Side-chain requirements for a minibinder against a DUF2249 domain

A binder at this site must cover nonpolar side chains while accommodating the charged groups and exposed backbone beside them, which are costly to remove from water without a new partner. The target is a DUF2249 domain-containing protein from Verrucomicrobiota, and the site spans helical surface and adjoining loops. The binder is a helical protein of 73 residues. All structures here are predicted, and every binding outcome is computed from their interfaces rather than measured.

Target sequence: MIEHGFTIDVRGLEPPQPMVRILEKLASMPKGSVLKAHTDRRPVHLLDILNMRGFTATTEEQPDGSFITTIRC

Starting binder sequence: SKRLRRAIRRLLKFALRLLKSGKLNKKDKEKIEVIRDVARVMLIDIEPPASARKIVKKFFKIANEIAKKHGLN

Computed backbone of the complex, before any changes:
């Protein structure tokens, strides 16, 4: 099975734009895709939404203090 | 502002009504779910940022178009 990998960088945007853009991107992706989302802050509310929707998501803090969240549809 | 917060509450109620209708196709349901989830997060803040105004207008437009498409307005 070939996994489609996508990335989105939403650093520098004011809330709620980062979450809006990430959720819109997820809605456009094929099933089984992986999205890596780069944010300025730990996306606590996004993670709650993803958990309630049954998505698998993990967040890792980067050396520069930003965050990358990996989301599997 | 109090006016923006009231608009977000109306948007959330509208999204929930459309989802409860059972009449949305898969693509439109996904769009309305994004609207529902973003509206919920925006309401966590007592004073949503002014930057949220553009998103609220966009989401009302999308929700109205979907409602009209399915005879729900």

In the starting model, V34, V38, V41, M42 and I44 of binder helix 2 cover target P16, M19, V20, L23, H45 and I49, while binder D37 pairs with target R53. From helix 3, I55 and F59 meet target V20, S51 hydrogen-bonds to the backbone of target P15, and K58 pairs with target E24. Each round mutates the best binder so far, termed the incumbent, and is judged against it.

Round 1. I44M/F59L alters binder I44 in helix 2, which rests on target H45, and F59 in helix 3, which rests on target V20. The predicted change in binding is a large decrease, and the starting design remains the incumbent. The mutant cannot be placed reliably on the target, so its contacts are unknown, and this round alone cannot apportion the loss between the mutations.

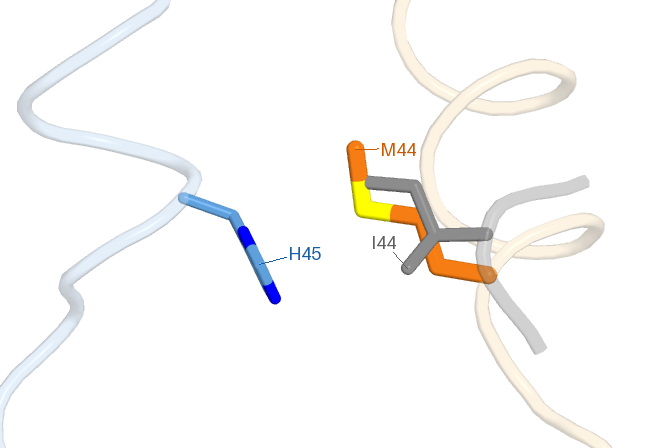
Binder mutation I44M beside target H45, with the old side chain in gray, the new one in orange and the target in blue. These views use one predicted model apiece and draw its polar contacts as dashes; the discussion ignores those that don't recur across predictions.

Round 2. F59L is made alone, replacing the ring that contacts target V20 with a smaller, branched side chain. With this mutation, the complex is expected to be far less stable, and F59 is retained. Again no dependable binding geometry emerges. F59L is thus sufficient for a loss like that of round 1, perhaps because the ring fills space that leucine cannot, either against the target or between the binder's own helices.

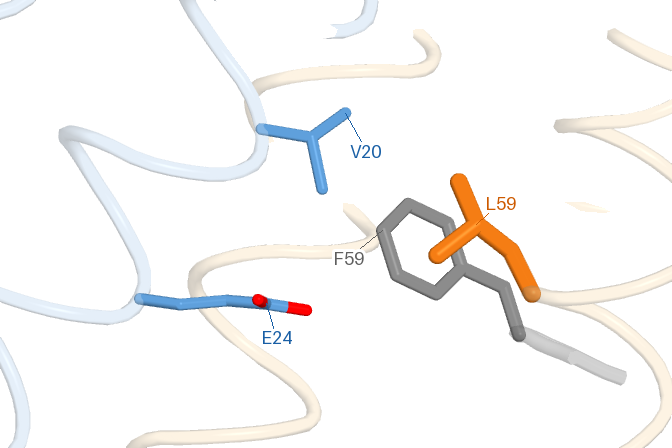
Binder mutation F59L with target V20 and E24.

Round 3. V41A/A52V shortens binder V41 in helix 2, which lies against target M19, H45 and I49, and enlarges A52 in helix 3, which only grazes target P16. Relative to the incumbent, the pair gives a poorer predicted binder and is discarded. V52 now presses on P16, but A41 reaches only M19. Binder V38 also loses target M19, binder I55 loses target Q17, and the salt bridge from binder K58 to target E24 opens. A cavity left at position 41 is a plausible cause, although crowding by V52 could contribute.

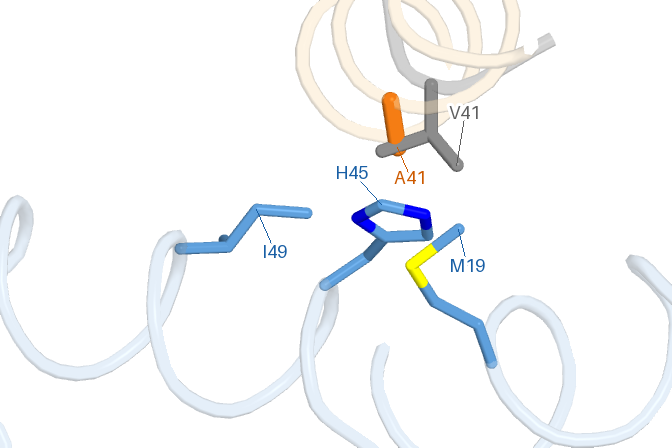
Binder mutation V41A with target M19, H45 and I49.

Round 4. I55V removes one carbon from a helix 3 side chain that contacts target P16, Q17 and V20. With I55V, predicted binding improves greatly, and the mutant becomes the incumbent. V55 keeps the same partners, and binder V38 now reaches target P16 as well. Isoleucine may be slightly too large here, so that trimming it lets the neighboring binder surface settle closer to the target.

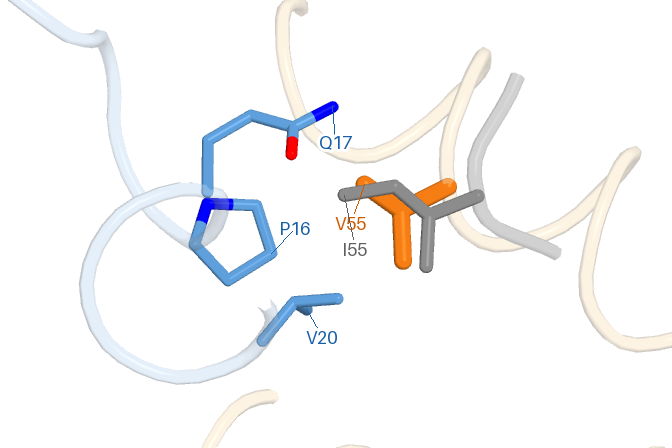
Binder mutation I55V with target P16, Q17 and V20.

Round 5. D37E lengthens the helix 2 acid that lies against target I49 and forms a salt bridge with target R53. The mutation is about neutral with respect to predicted affinity and is not carried forward. E37 preserves these interactions, and binder R36 no longer sits close to the like charge of R53, without evident benefit. The flexible target arginine can probably accommodate either length of acid.

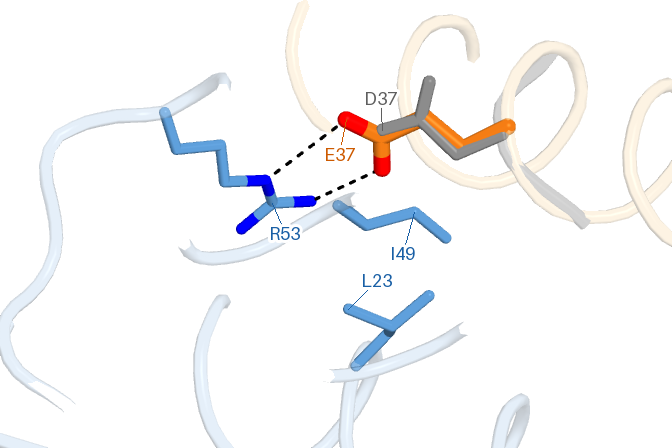
Binder mutation D37E with target L23, I49 and R53.

Round 6. P48Y replaces a proline in the loop between binder helices 2 and 3 that has no persistent contact with the target. Introduced into the incumbent, it boosts modelled binding and is kept alongside I55V. Y48 lies against target E14 and P15, binder E47 gains a salt bridge to target R41, and binder S51 gains a hydrogen bond to the E14 backbone. Some packing is lost, between binder V38, S51 and V55 and target P16, E14 and Q17, respectively. The gain may come from contact with the target loop, from releasing the backbone constraint of proline, or from both.

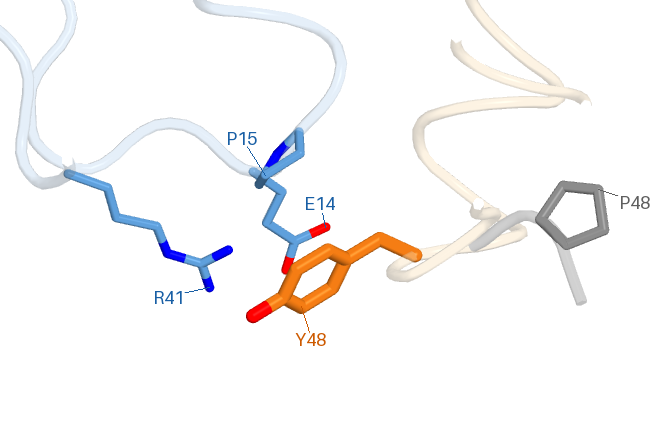
Binder mutation P48Y with target E14, P15 and R41, the earlier binder being superimposed on the new pose.

Round 7. S51L exchanges the helix 3 serine, hydrogen-bonded to the backbone of target E14 and P15, for a larger nonpolar residue. The computed effect on binding is a large decrease, so S51 stays. L51 touches target E14, P16 and Q17, but its side chain cannot form hydrogen bonds. It probably shields polar groups from water without offering them a substitute partner.

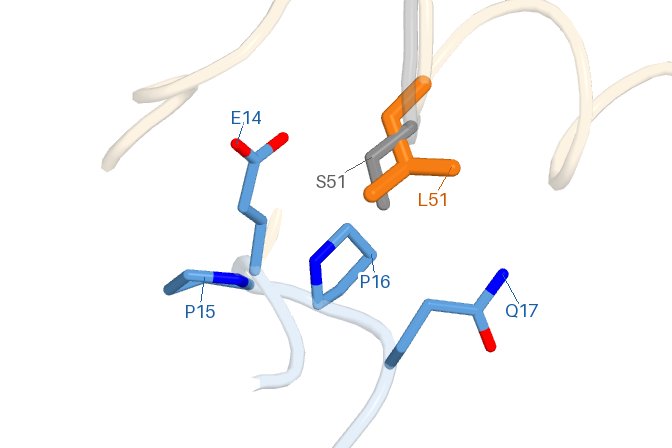
Binder mutation S51L with target E14, P15, P16 and Q17.

Round 8. E33Q neutralizes a helix 2 residue linked to target R53 by a backbone hydrogen bond. If the binder acquires E33Q, the complex is predicted to be about as stable as before, and the incumbent stands. Q33 makes only marginal contact with R53, which suggests that neither the hydrogen bond nor the charge at this position contributes much.

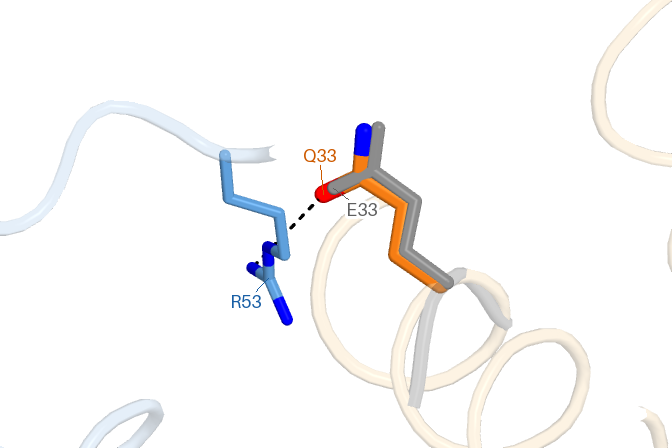
Binder mutation E33Q with target R53.

Round 9. E30Q makes the same acid-to-amide change earlier in helix 2, where E30 just brushes target A27. Compared with the incumbent, the mutant is an essentially equivalent binder in the prediction and is not adopted. Q30 remains in glancing contact with A27, consistent with a position at the edge of the interface.

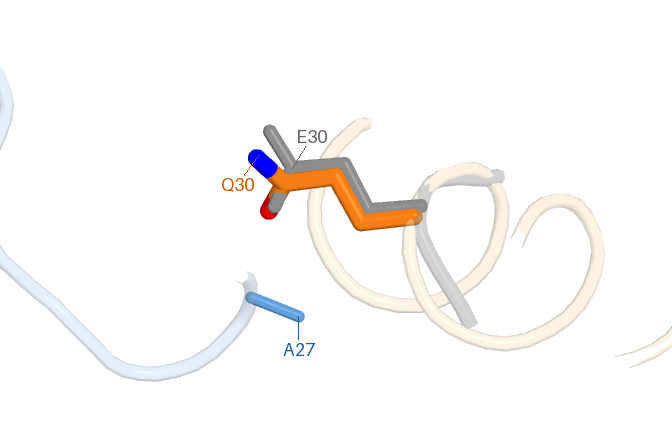
Binder mutation E30Q with target A27.

Round 10. V55T puts a hydroxyl in place of a methyl group on the helix 3 valine, which in the incumbent contacts target P16 and V20. With V55T, modelled binding holds roughly steady, and valine is retained. T55 keeps P16, gives up V20 and hydrogen-bonds to target Q17, while binder V38 regains P16. The new contacts may offset the lost one. Because threonine and valine are similar in shape, the result also fits the size preference inferred in round 4.

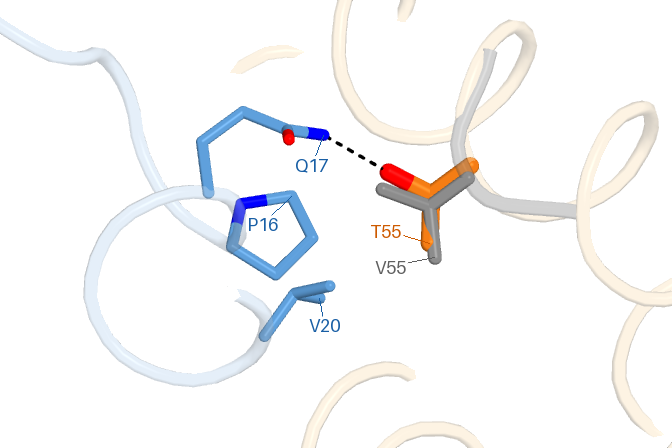
Binder mutation V55T with target P16, Q17 and V20.

Round 11. S51R substitutes a long, positively charged side chain for the serine that bonds to the backbone of target E14 and P15. The mutation has little effect on predicted affinity and is not kept. R51 lies along target E14 and Q17 and forms a salt bridge with E14; binder V38 gains target P16, and binder V55 loses target V20. Bulk alone therefore seems not to explain round 7. Arginine plausibly compensates for the lost hydrogen bonds with a charge pair, which leucine cannot do.

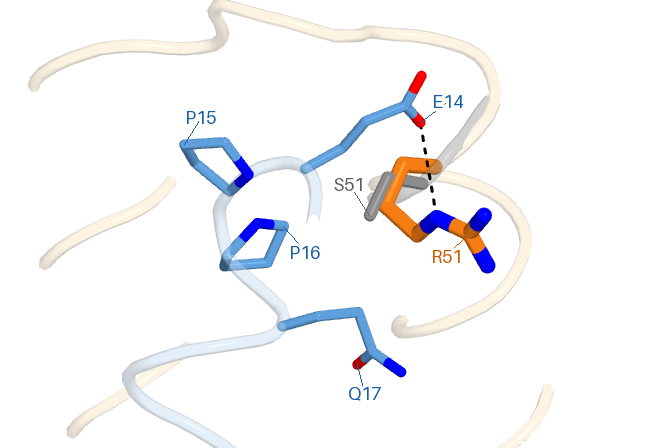
Binder mutation S51R with target E14, P15, P16 and Q17.

Round 12. Y48N/K58R changes the loop tyrosine that covers target E14 and P15 and the helix 3 lysine that pairs with target E24. Placed in the incumbent, these mutations do not appreciably alter computed binding, and neither is adopted. N48 hydrogen-bonds to E14, and R58 maintains the salt bridge. Binder E47 and V55 pick up target P15 and Q17, respectively, while binder I44 leaves target H45. Each replacement appears workable, although opposing effects cannot be excluded from this round alone.

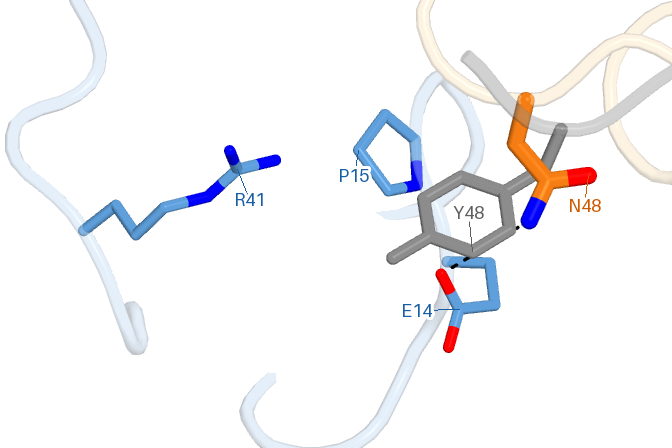
Binder mutation Y48N, from the Y48N/K58R pair, with target E14, P15 and R41.

Round 13. I44V shortens the helix 2 isoleucine that leans on target H45. The predicted change in binding is negligible, and I44 remains. V44 has no lasting contact with the target, so the packing between this position and H45 appears dispensable.

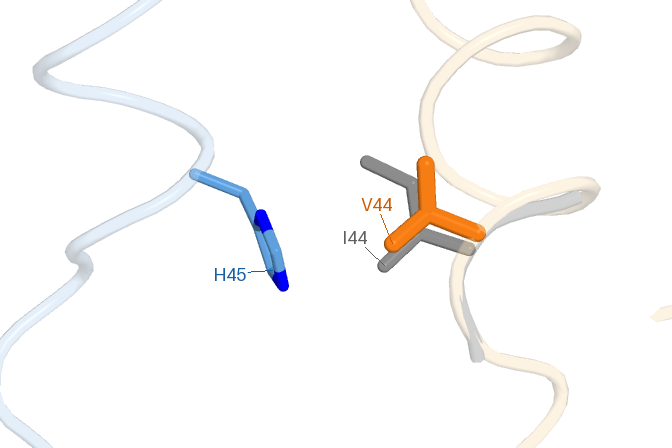
Binder mutation I44V with target H45.

Round 14. D37N/E47Y removes the charges of binder D37, which contacts target I49 and pairs with target R53, and of binder loop residue E47, which pairs with target R41. With both mutations, the complex is expected to be much less stable, and they are rejected. N37 still touches I49 but forms no salt bridge, and Y47 finds no steady partner. Binder Y48 gains a hydrogen bond to R41, and binder R36 is no longer near R53. The missing charge pairs probably outweigh these changes, but their separate contributions are unresolved.

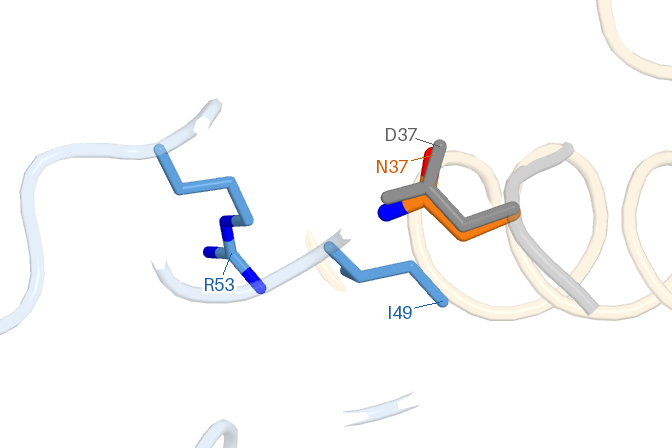
Binder mutation D37N with target I49 and R53.

Round 15. D37I/E47D alters the same partners of target R53 and R41, making the first nonpolar and shortening the second. Relative to the incumbent, the result is a poorer predicted binder, and it is set aside. I37 packs against target I49 and R53, D47 makes no sustained target contact, and binder Y48 again hydrogen-bonds to R41. Binder I44 also loses target H45. Loss of the salt bridges is again the likely cause, with aspartate apparently too short to reach R41. The added packing by I37 may be why the decline is smaller than in round 14.

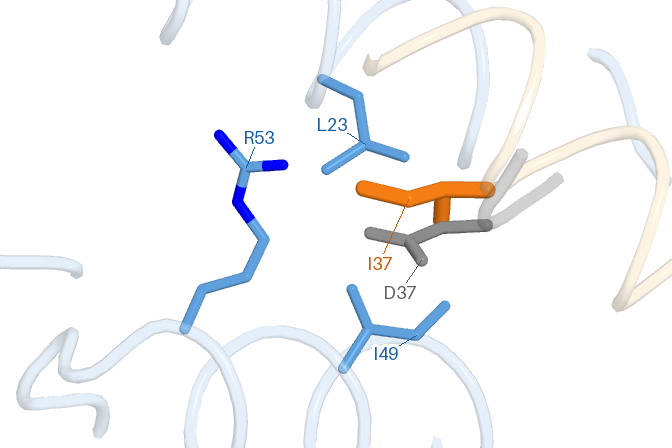
Binder mutation D37I with target L23, I49 and R53.

Round 16. I44T/K58Y places a small polar residue where isoleucine meets target H45, and an aromatic one where lysine pairs with target E24. With this pair, predicted binding weakens sharply, and the incumbent is unchanged. T44 scarcely reaches H45, which now hydrogen-bonds to binder D45, and Y58 trades the salt bridge for packing and a hydrogen bond with E24. In the binder loop, E47 loses target R41, and Y48 loses target E14 and P15. The lost charge at position 58 and the disengaged loop may both matter, but neither mutation is tested alone.

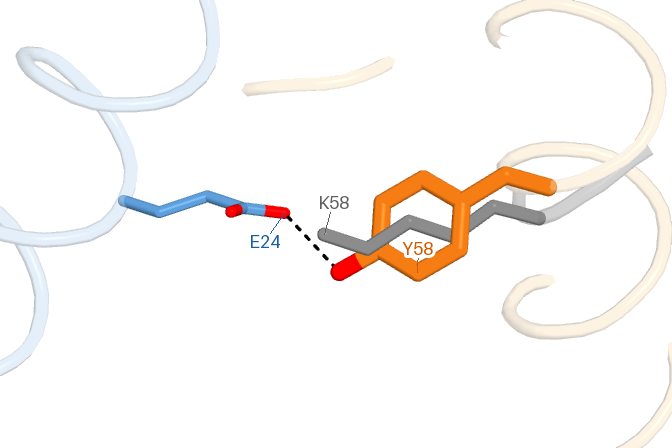
Binder mutation K58Y with target E24.

Round 17. Y48N, now by itself, removes the ring that lies on target E14 and P15. The mutation leaves predicted affinity about the same, and tyrosine is kept. N48 touches and hydrogen-bonds to E14, binder E47 comes against P15, and binder I44 loses target H45. An aromatic ring therefore seems unnecessary here, and comparison with round 12 suggests that K58R is also close to neutral.

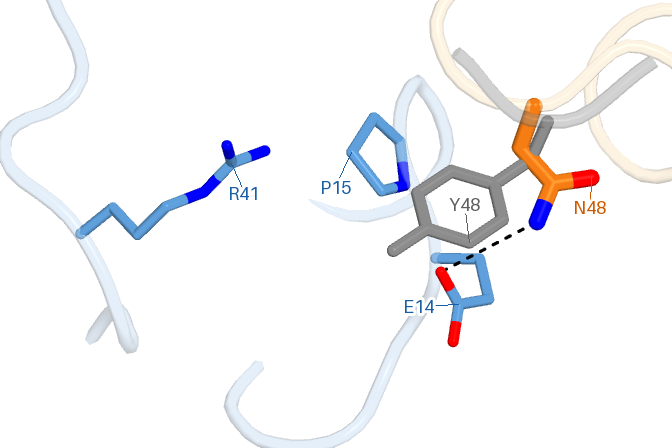
Binder mutation Y48N with target E14, P15 and R41.

Round 18. Y48K replaces the same tyrosine, over target E14 and P15, with a flexible cationic residue. Swapped into the incumbent, it makes no clear difference to modelled binding and is not retained. K48 lies against E14 and P15 without forming a salt bridge, and binder E47 also contacts P15. Since tyrosine, asparagine and lysine perform alike, the gain in round 6 probably owes more to replacing proline than to any particular side chain.

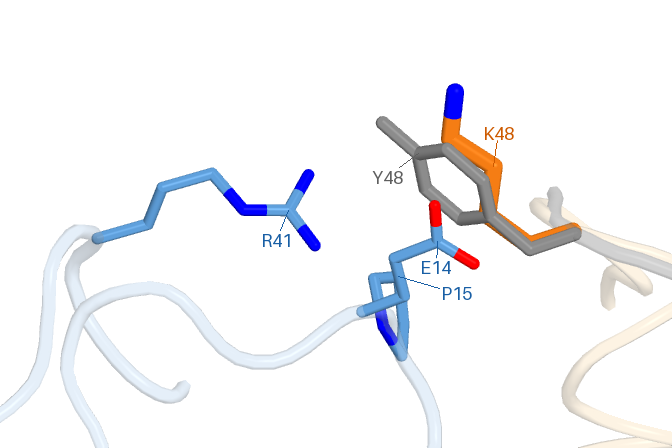
Binder mutation Y48K with target E14, P15 and R41.

Round 19. E30A/V34I truncates binder E30, which skims target A27, and enlarges binder V34, which sits on target L23 one turn further along helix 2. The predicted change in binding is an increase, and the double mutant becomes the incumbent. A30 has no stable target contact, whereas I34 keeps L23 and extends to target E24. The added packing is a reasonable explanation, given that removing the charge at position 30 has little effect in round 9. However, alanine also favors helix formation, and neither mutation is isolated.

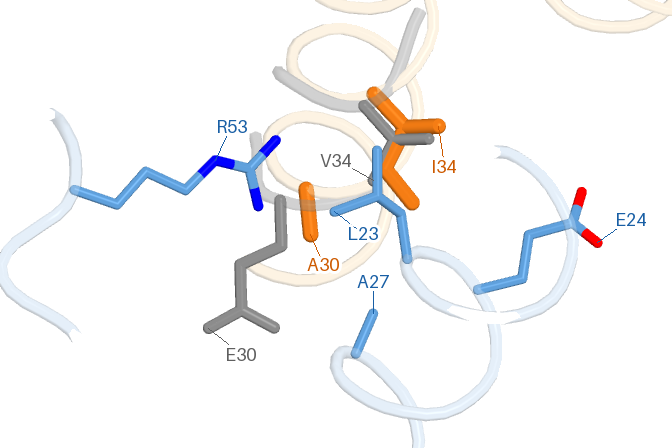
Binder mutations E30A and V34I with target L23, E24, A27 and R53.

The best design overall is the incumbent after round 19. It carries E30A/V34I/P48Y/I55V, has a confidently modelled interface, and is predicted to bind far better than the starting design.

Final binder sequence: SKRLRRAIRRLLKFALRLLKSGKLNKKDKAKIEIIRDVARVMLIDIEYPASARKVVKKFFKIANEIAKKHGLN

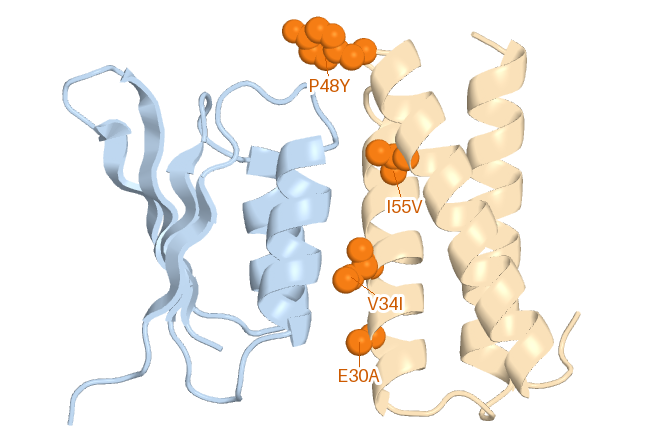
The whole final complex, with the target in pale blue, the binder in pale orange and the side chains that differ from the start as orange spheres.

For this target, the predictions favor a closely fitted nonpolar center. Binder V38, V41 and M42 cover target P16, M19, V20, H45 and I49, and binder F59 lies on target V20. Binder position 55 prefers a small branched residue, valine or threonine, to isoleucine. Isoleucine at binder position 34, tested together with alanine at 30, extends the packing from target L23 to E24.

Around this center, the predictions favor complementary polar groups: aspartate or glutamate at binder position 37 for target R53, glutamate at 47 for target R41, and lysine or arginine at 58 for target E24, although the cost of losing these pairs is seen only in double mutants. The target loop at E14 and P15 is best met by serine or arginine at binder position 51 and by tyrosine, asparagine or lysine at 48, while binder positions 30, 33 and 44 tolerate the conservative changes tried singly. The features to avoid in the binder, on these predictions, are leucine at 51 or 59, proline at 48, the V41A/A52V combination, and changes that give up the salt bridges to target E24, R41 and R53.